User: What surface does this nanobody cover on its target, a DUF2442 domain-containing protein from Herbaspirillum?

Target: MRWEVVELKQCGKYALQVRFRDGMEGSVRFLPSFFRGVFAELQDPAQFSRVRLVDGVVTWPGELDLAPDAMHDEIKRNGQWLLA

Starting nanobody: EVQLVESGGGLVQPGGSLRLSCAASGRILNRYNMAWFRQAPGQEREFVAGIIYVARIPLYADSVRGRFTNSRDNSKNTLYLQMNSLRAEDTAVYYCAASTRQNFDYGVPPSLFDYWGQGTLVTVSS

In silico complex, binder last:
């Protein structure tokens, strides 16, 4: 895996702050419209708050995760990853 | 410009296996959701399996879960569909498709995909 997340904090109802092994930092923010399909359950704040790092990947219970390559690319390009 | 070319279809007996390939042009695997759809005669295209950009979790239709495995090889810019334990109802033209949407509503309808291959025929018959 090319891009490893080494630090994760929830910084709002639907927002995360991350830091990668290469030192890059940024936020990942979720608009309500994003919570569809496989991500629909995360609209429940109790489920969203169960986020953790598993082997450098931002992960929720049930093997639901965010792709580290996409996260790094979006934060690098835009300063944050806004999911809608 | 995005081009998708499927290959690997053919005639196979029930219980058999096939591996489909989708060769993609450009950097599509890095930024596009990719999926396999299929269409049997007289029916609408239906979602089979997919890999979405925002997550690493593969998606499968219930009818193929446990029998089909979706994977990608970034070095060859190629998406694969390993189909095992094939049944007569799996007979269809299989399409590779790509979309720039970040996530999907209920189901995975064909209208969400902007780029399509020409398809490869899979026939499961004794």
């Amino acid at each position: 895996m090319r891009w490893e997340v080494v630090e994760l904090k929830q910084c709002g109802k639907y927002a995360l702050q991350v830091r990668f092994r290469d030192g890059m930092e940024g936020s990942v923010r979720f608009l309500p419209s994003f919570f569809r399909g496989v991500f629909a359950e995360l609209q429940d704040p109790a489920q969203f708050s169960r986020v953790r790092l598993v082997d450098g990947v931002v992960t929720w219970p049930g093997e639901l995760d965010l792709a580290p390559d996409a996260m790094h690319d979006e934060i690098k390009r835009n300063g944050q990853w806004l999911l809608a | 410009e995005v081009q998708l070319v499927e290959s690997g279809g053919g005639l196979v007996q029930p219980g058999g296996s096939l591996r489909l390939s989708c060769a993609a042009s450009g950097r599509i695997l890095n930024r596009y959701n990719m999926a396999w759809f299929r269409q049997a005669p007289g029916q609408e295209r239906e979602f089979v399996a997919g890999i979405i950009y925002v997550a690493r979790i593969p998606l499968y239709a219930d009818s193929v879960r446990g029998r089909f495995t979706n994977s990608r090889d970034n070095s060859k810019n190629t998406l694969y569909l390993q189909m095992n334990s094939l049944r007569a109802e799996d007979t269809a033209v299989y399409y590779c498709a790509a979309s720039t949407r970040q996530n999907f509503d209920y189901g995975v309808p064909p209208s969400l995909f902007d780029y399509w291959g020409q398809g490869t025929l899979v026939t499961v018959s004794s």

Advisor: It covers a patch of helices, strands and loops, where hydrophobic target residues, including Phe34, Phe39, Trp81 and Leu83, lie alongside charged Arg36, Asp65 and Glu74. The binder's CDR2 makes most of the starting contacts. Numbering is sequential along each chain, not by an antibody scheme. All structures and outcomes here are model predictions, not measurements.

User: The first step is p.Asp105Tyr. This binder CDR3 aspartate only grazes target Arg36 and Gly37. What happens?

Advisor: The mutation is predicted to impair binding. The complex cannot be placed reliably; removing a negative charge near target Arg36 may contribute.

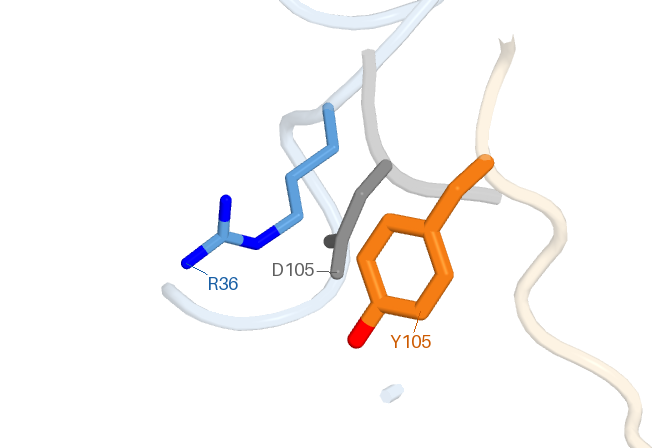
The p.Asp105Tyr site near target Arg36, with the old side chain gray, the new one orange and target residues blue. Each close-up shows one of several predicted models, with close polar atoms joined by dashes; the description keeps to bonds found in a majority of the models.

User: And p.Asn103Asp? Binder Asn103 hydrogen-bonds to the backbone of target Phe34 and Arg36 and rests against Phe34 and Phe39.

Advisor: Predicted binding is about the same, so the incumbent, the best design so far, stays. Aspartate keeps no steady contact, suggesting that the asparagine's bonds are dispensable.

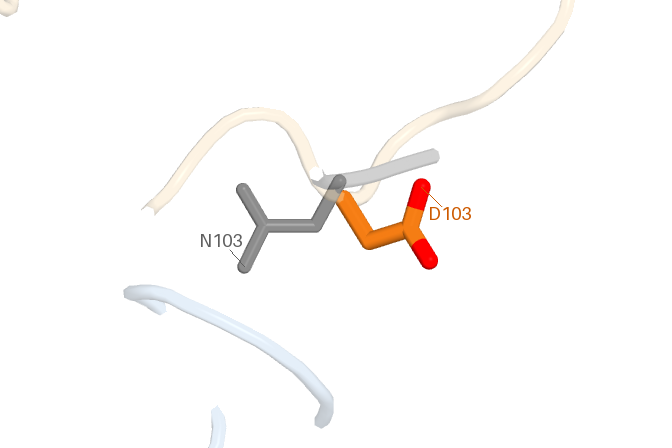
The p.Asn103Asp site, old binder overlaid on the new pose, with no target residue near enough to draw.

User: What about p.Val54Tyr? Binder Val54 nestles among target Phe34, Phe39, Trp81 and Leu83, with a backbone-to-backbone hydrogen bond to Ala67.

Advisor: This is predicted to impair binding severely. No reliable pose emerges, probably because tyrosine is too large for that hydrophobic pocket.

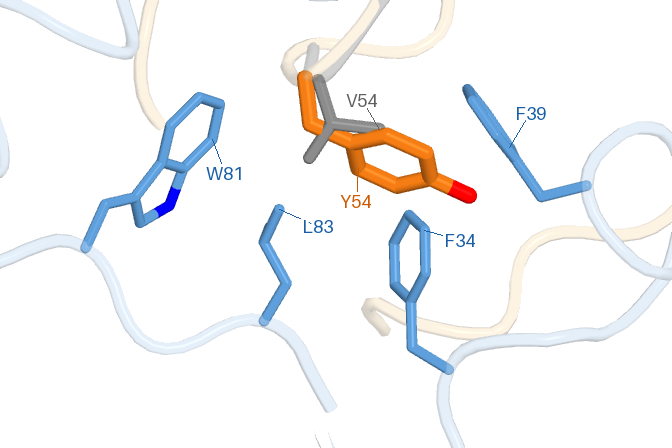
The p.Val54Tyr site with target Phe34, Phe39, Trp81 and Leu83.

User: Next is p.Val54Ile/p.Arg56Phe. Besides the pocket valine, it changes binder Arg56, which lies against target Val57, Ala67 and Pro68 and holds Asp65 by a salt bridge and a backbone hydrogen bond.

Advisor: The pair is predicted to impair binding, and the pose is uncertain. Pocket crowding or loss of the positive charge could be responsible.

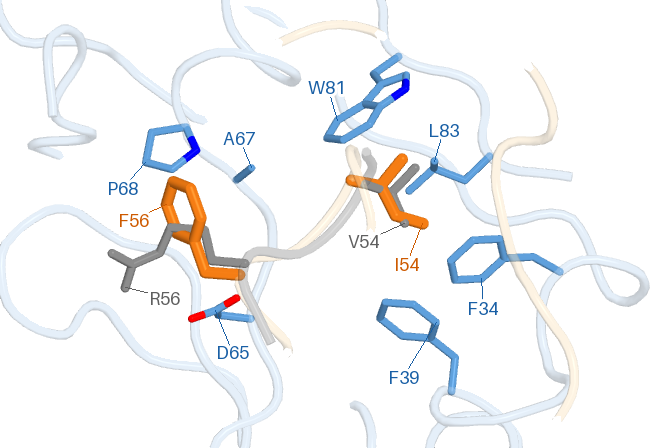
The p.Val54Ile/p.Arg56Phe sites with target Phe34, Phe39, Asp65 and Trp81.

User: How about p.Tyr53Leu/p.Arg56Val? It replaces that arginine and binder Tyr53, which leans on target Ala70 and hydrogen-bonds to Glu74.

Advisor: Together they are predicted to impair binding greatly. The docking is unresolved, but neither new side chain could hydrogen-bond to those target carboxylates.

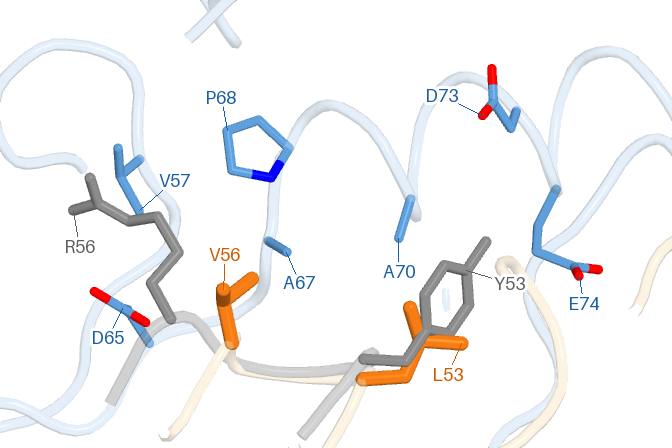
The p.Tyr53Leu/p.Arg56Val sites with target Asp65, Ala70 and Glu74.

User: And p.Tyr53Pro/p.Asn103His, changing the binder's partners for target Glu74 and for the Phe34 and Arg36 backbone?

Advisor: Again the mutations are predicted to impair binding sharply, leaving no dependable pose. Proline lacks the hydroxyl and could distort CDR2, though histidine may share the blame.

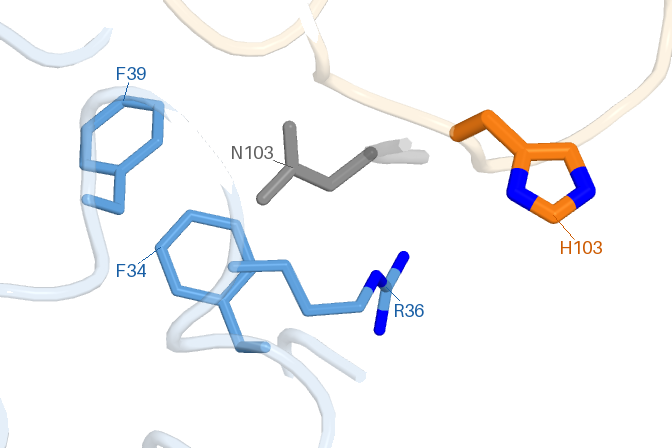
The p.Asn103His site with target Phe34, Arg36 and Phe39.

User: Binder Ile52, in CDR2, has no steady target contact. What does p.Ile52Leu do?

Advisor: It is predicted to improve binding and joins the incumbent. Leucine merely brushes target Val38, which explains little; its different branching may help the loop settle.

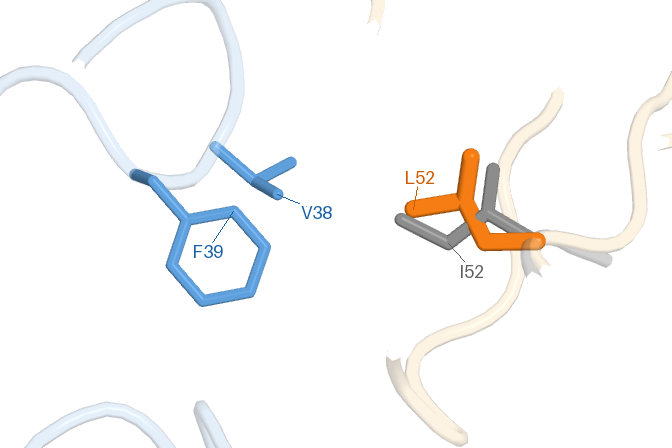
The p.Ile52Leu site with target Val38 and Phe39.

User: Then p.Ala55Leu/p.Phe104Arg? Binder Ala55 touches target Phe39, while binder Phe104 skims Arg36 and Gly37.

Advisor: This step is predicted to impair binding heavily. Leucine still meets target Phe39, and the new arginine sits near target Arg36. Crowding and charge repulsion are both plausible.

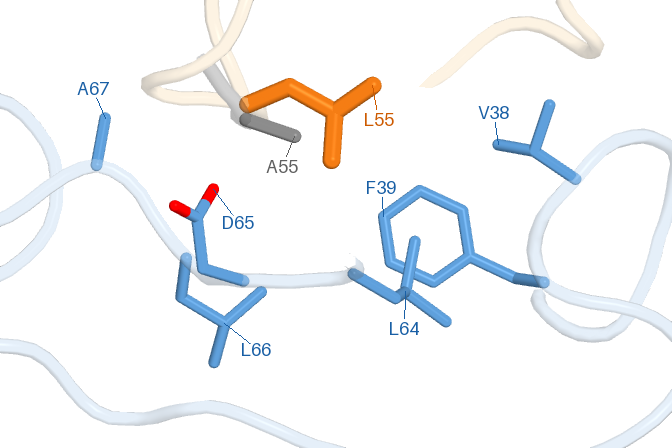
The p.Ala55Leu site with target Val38, Phe39 and Asp65.

User: What of p.Gln102Asn? In the incumbent, binder Gln102 hydrogen-bonds to the backbone of target Leu82 and contacts Leu83.

Advisor: Predicted binding hardly moves, and glutamine stays. The shorter asparagine only grazes target Ala84, so the lost contacts seem to matter little.

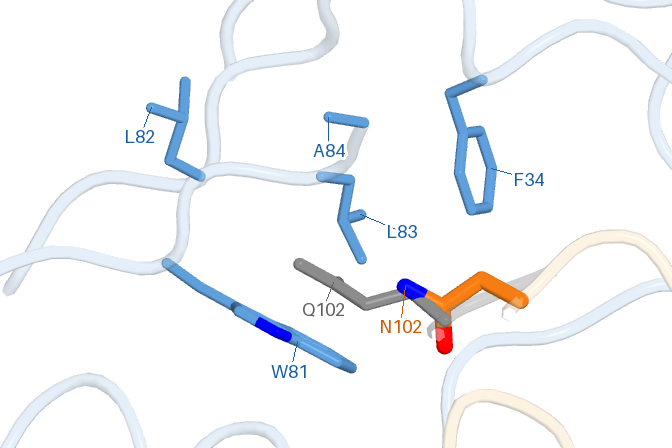
The p.Gln102Asn site with target Leu82, Leu83 and Ala84.

User: Consider p.Arg31Lys/p.Asp105Thr. Binder Arg31, in CDR1, forms a salt bridge with target Glu74 and lies against Arg77, while binder Asp105 now pairs with target Arg36.

Advisor: The combination is predicted to impair binding. Lysine remains near positive Arg77, threonine touches target Gly37, and binder Ala55 leaves target Phe39. Both salt bridges vanish, and either loss could matter.

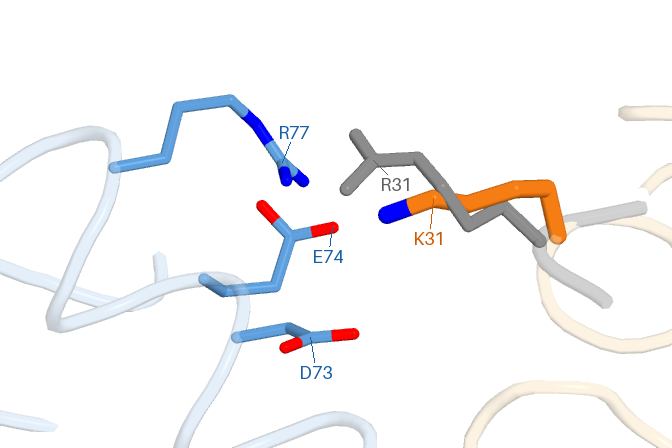
The p.Arg31Lys site with target Asp73, Glu74 and Arg77.

User: And p.Tyr53Leu alone? The binder tyrosine lies along target Ala70 and Glu74, hydrogen-bonding to the latter.

Advisor: Even alone, it is predicted to impair binding severely. Leucine scarcely reaches target Ala67 and Ala70, suggesting that the ring's packing, the hydroxyl or both are needed.

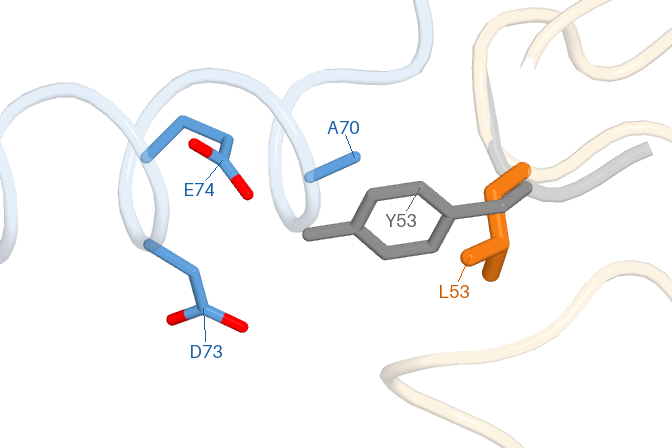
The p.Tyr53Leu site with target Ala70, Asp73 and Glu74.

User: Binder Tyr106 covers target Gly37 and Val38. How does p.Tyr106Phe fare?

Advisor: Predicted binding is essentially level, so tyrosine stays. Phenylalanine just skims target Gly37, while binder Gln102 gains a hydrogen bond to the backbone of target Ala84. This hydroxyl appears optional.

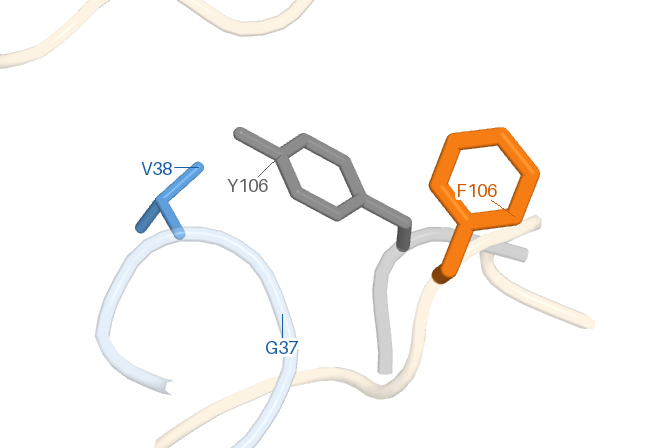
The p.Tyr106Phe site with target Gly37 and Val38.

User: What about p.Arg56Tyr/p.Asn103Arg? The binder arginine pairs with target Asp65, and the asparagine bonds to the target backbone at Phe34 and Arg36.

Advisor: These are predicted to impair binding. Tyrosine keeps the backbone bond to target Asp65 and touches Ala67 and Pro68, but forms no salt bridge. The new arginine approaches target Arg36, and binder Ala55 loses target Phe39. Poorer charge matching at either site may be the cause.

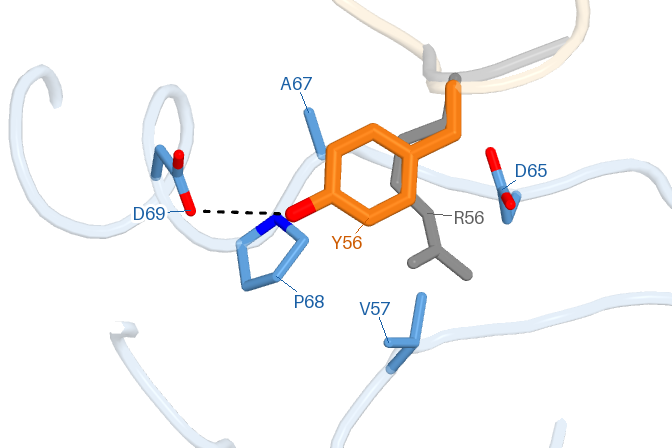
The p.Arg56Tyr site with target Asp65, Ala67 and Pro68.

User: Does p.Asp105Tyr behave differently on this incumbent, where the binder aspartate forms a salt bridge with target Arg36?

Advisor: It is still predicted to impair binding. Tyrosine rests on target Gly37, apparently a poor exchange for the charge pair.

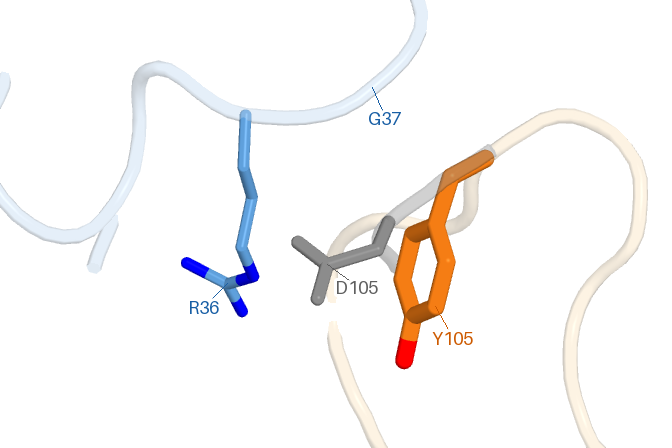
The p.Asp105Tyr site with target Arg36 and Gly37.

User: And p.Ala55Ser, at the binder alanine against target Phe39?

Advisor: Serine is predicted to improve binding and is carried forward. It keeps that contact and hydrogen-bonds to both the backbone and side chain of target Asp65, while binder Asn103 regains target Phe39. A hydroxyl probably satisfies nearby polar groups while adding little bulk.

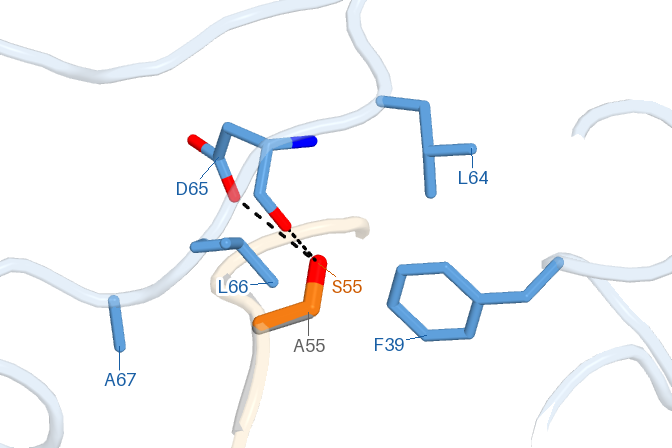
The p.Ala55Ser site with target Phe39, Leu64 and Asp65.

User: What happens with p.Tyr53Phe, which removes the binder hydroxyl bonded to target Glu74?

Advisor: That is predicted to impair binding. The ring contacts target Ala70, Glu74 and Trp81, but the hydrogen bond is gone. Since leucine costs more, though on an earlier incumbent, ring and hydroxyl both seem to contribute.

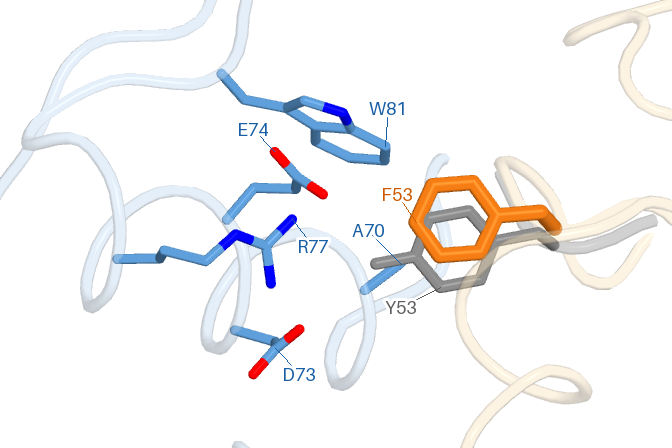
The p.Tyr53Phe site with target Ala70, Glu74 and Trp81.

User: And p.Gln102Asn now, with the binder glutamine touching target Phe34 and Leu83 and bonding to the Ala84 backbone?

Advisor: There is no clear change in predicted binding, and the incumbent stands. Asparagine only brushes target Ala84, and binder Asn103 loses its bonds to the target backbone and its Phe39 contact. This stretch of CDR3 looks forgiving.

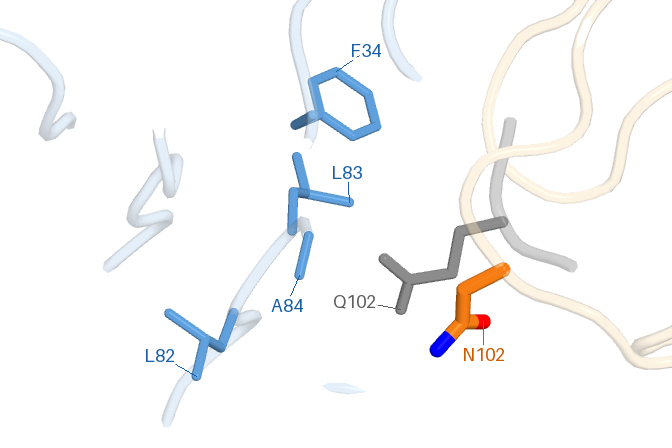
The p.Gln102Asn site with target Phe34, Leu83 and Ala84.

User: What about p.Asn33Ser/p.Phe104Leu? Binder Asn33 has no steady target contact, and binder Phe104 only skims target Arg36 and Gly37.

Advisor: The pair is predicted to improve binding, and both are kept. Neither gains a contact. Elsewhere, binder Gln102 trades target Leu83 for a hydrogen bond to Trp81, binder Tyr106 gains target Val38, and binder Arg31 loses its salt bridge to target Glu74. The loops may be settling differently, but neither mutation can be credited alone.

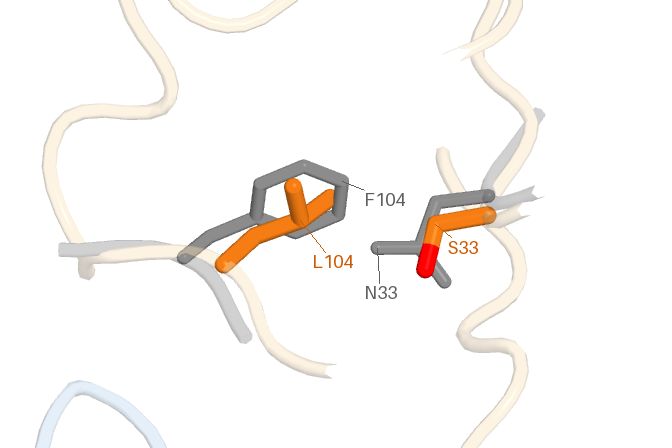
The p.Asn33Ser/p.Phe104Leu sites, with no target residue near enough to draw.

User: Which design comes out best?

Advisor: The one carrying p.Asn33Ser/p.Ile52Leu/p.Ala55Ser/p.Phe104Leu. It is predicted to improve binding greatly over the start, with a confidently modelled interface.

Final nanobody: EVQLVESGGGLVQPGGSLRLSCAASGRILNRYSMAWFRQAPGQEREFVAGILYVSRIPLYADSVRGRFTNSRDNSKNTLYLQMNSLRAEDTAVYYCAASTRQNLDYGVPPSLFDYWGQGTLVTVSS

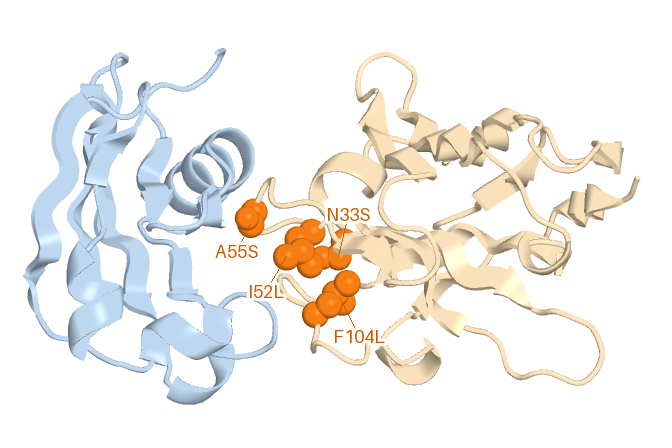
The whole final complex, target pale blue and binder pale orange, with side chains that differ from the start as orange spheres.

User: So what does this target want from a binder?

Advisor: The predictions favor an interface carried by the binder's CDR2: tyrosine at 53 for target Ala70 and Glu74, compact valine at 54 for the hydrophobic pocket, and serine at 55 for target Asp65. Arginine at 56 also pairs with Asp65, though it is only ever replaced alongside other mutations. In CDR3, they favor aspartate at 105, facing target Arg36.

Leucine at binder position 52 helps despite little direct contact, as does serine at 33 combined with leucine at 104. Positions 102, 103 and 106 tolerate the conservative swaps tried. The predictions argue against a bulky ring at 54, losing the ring or hydroxyl at 53, and removing the charge at 105. Less certainly, they also disfavor bulk at 55 and arginine at 103 or 104, close to target Arg36.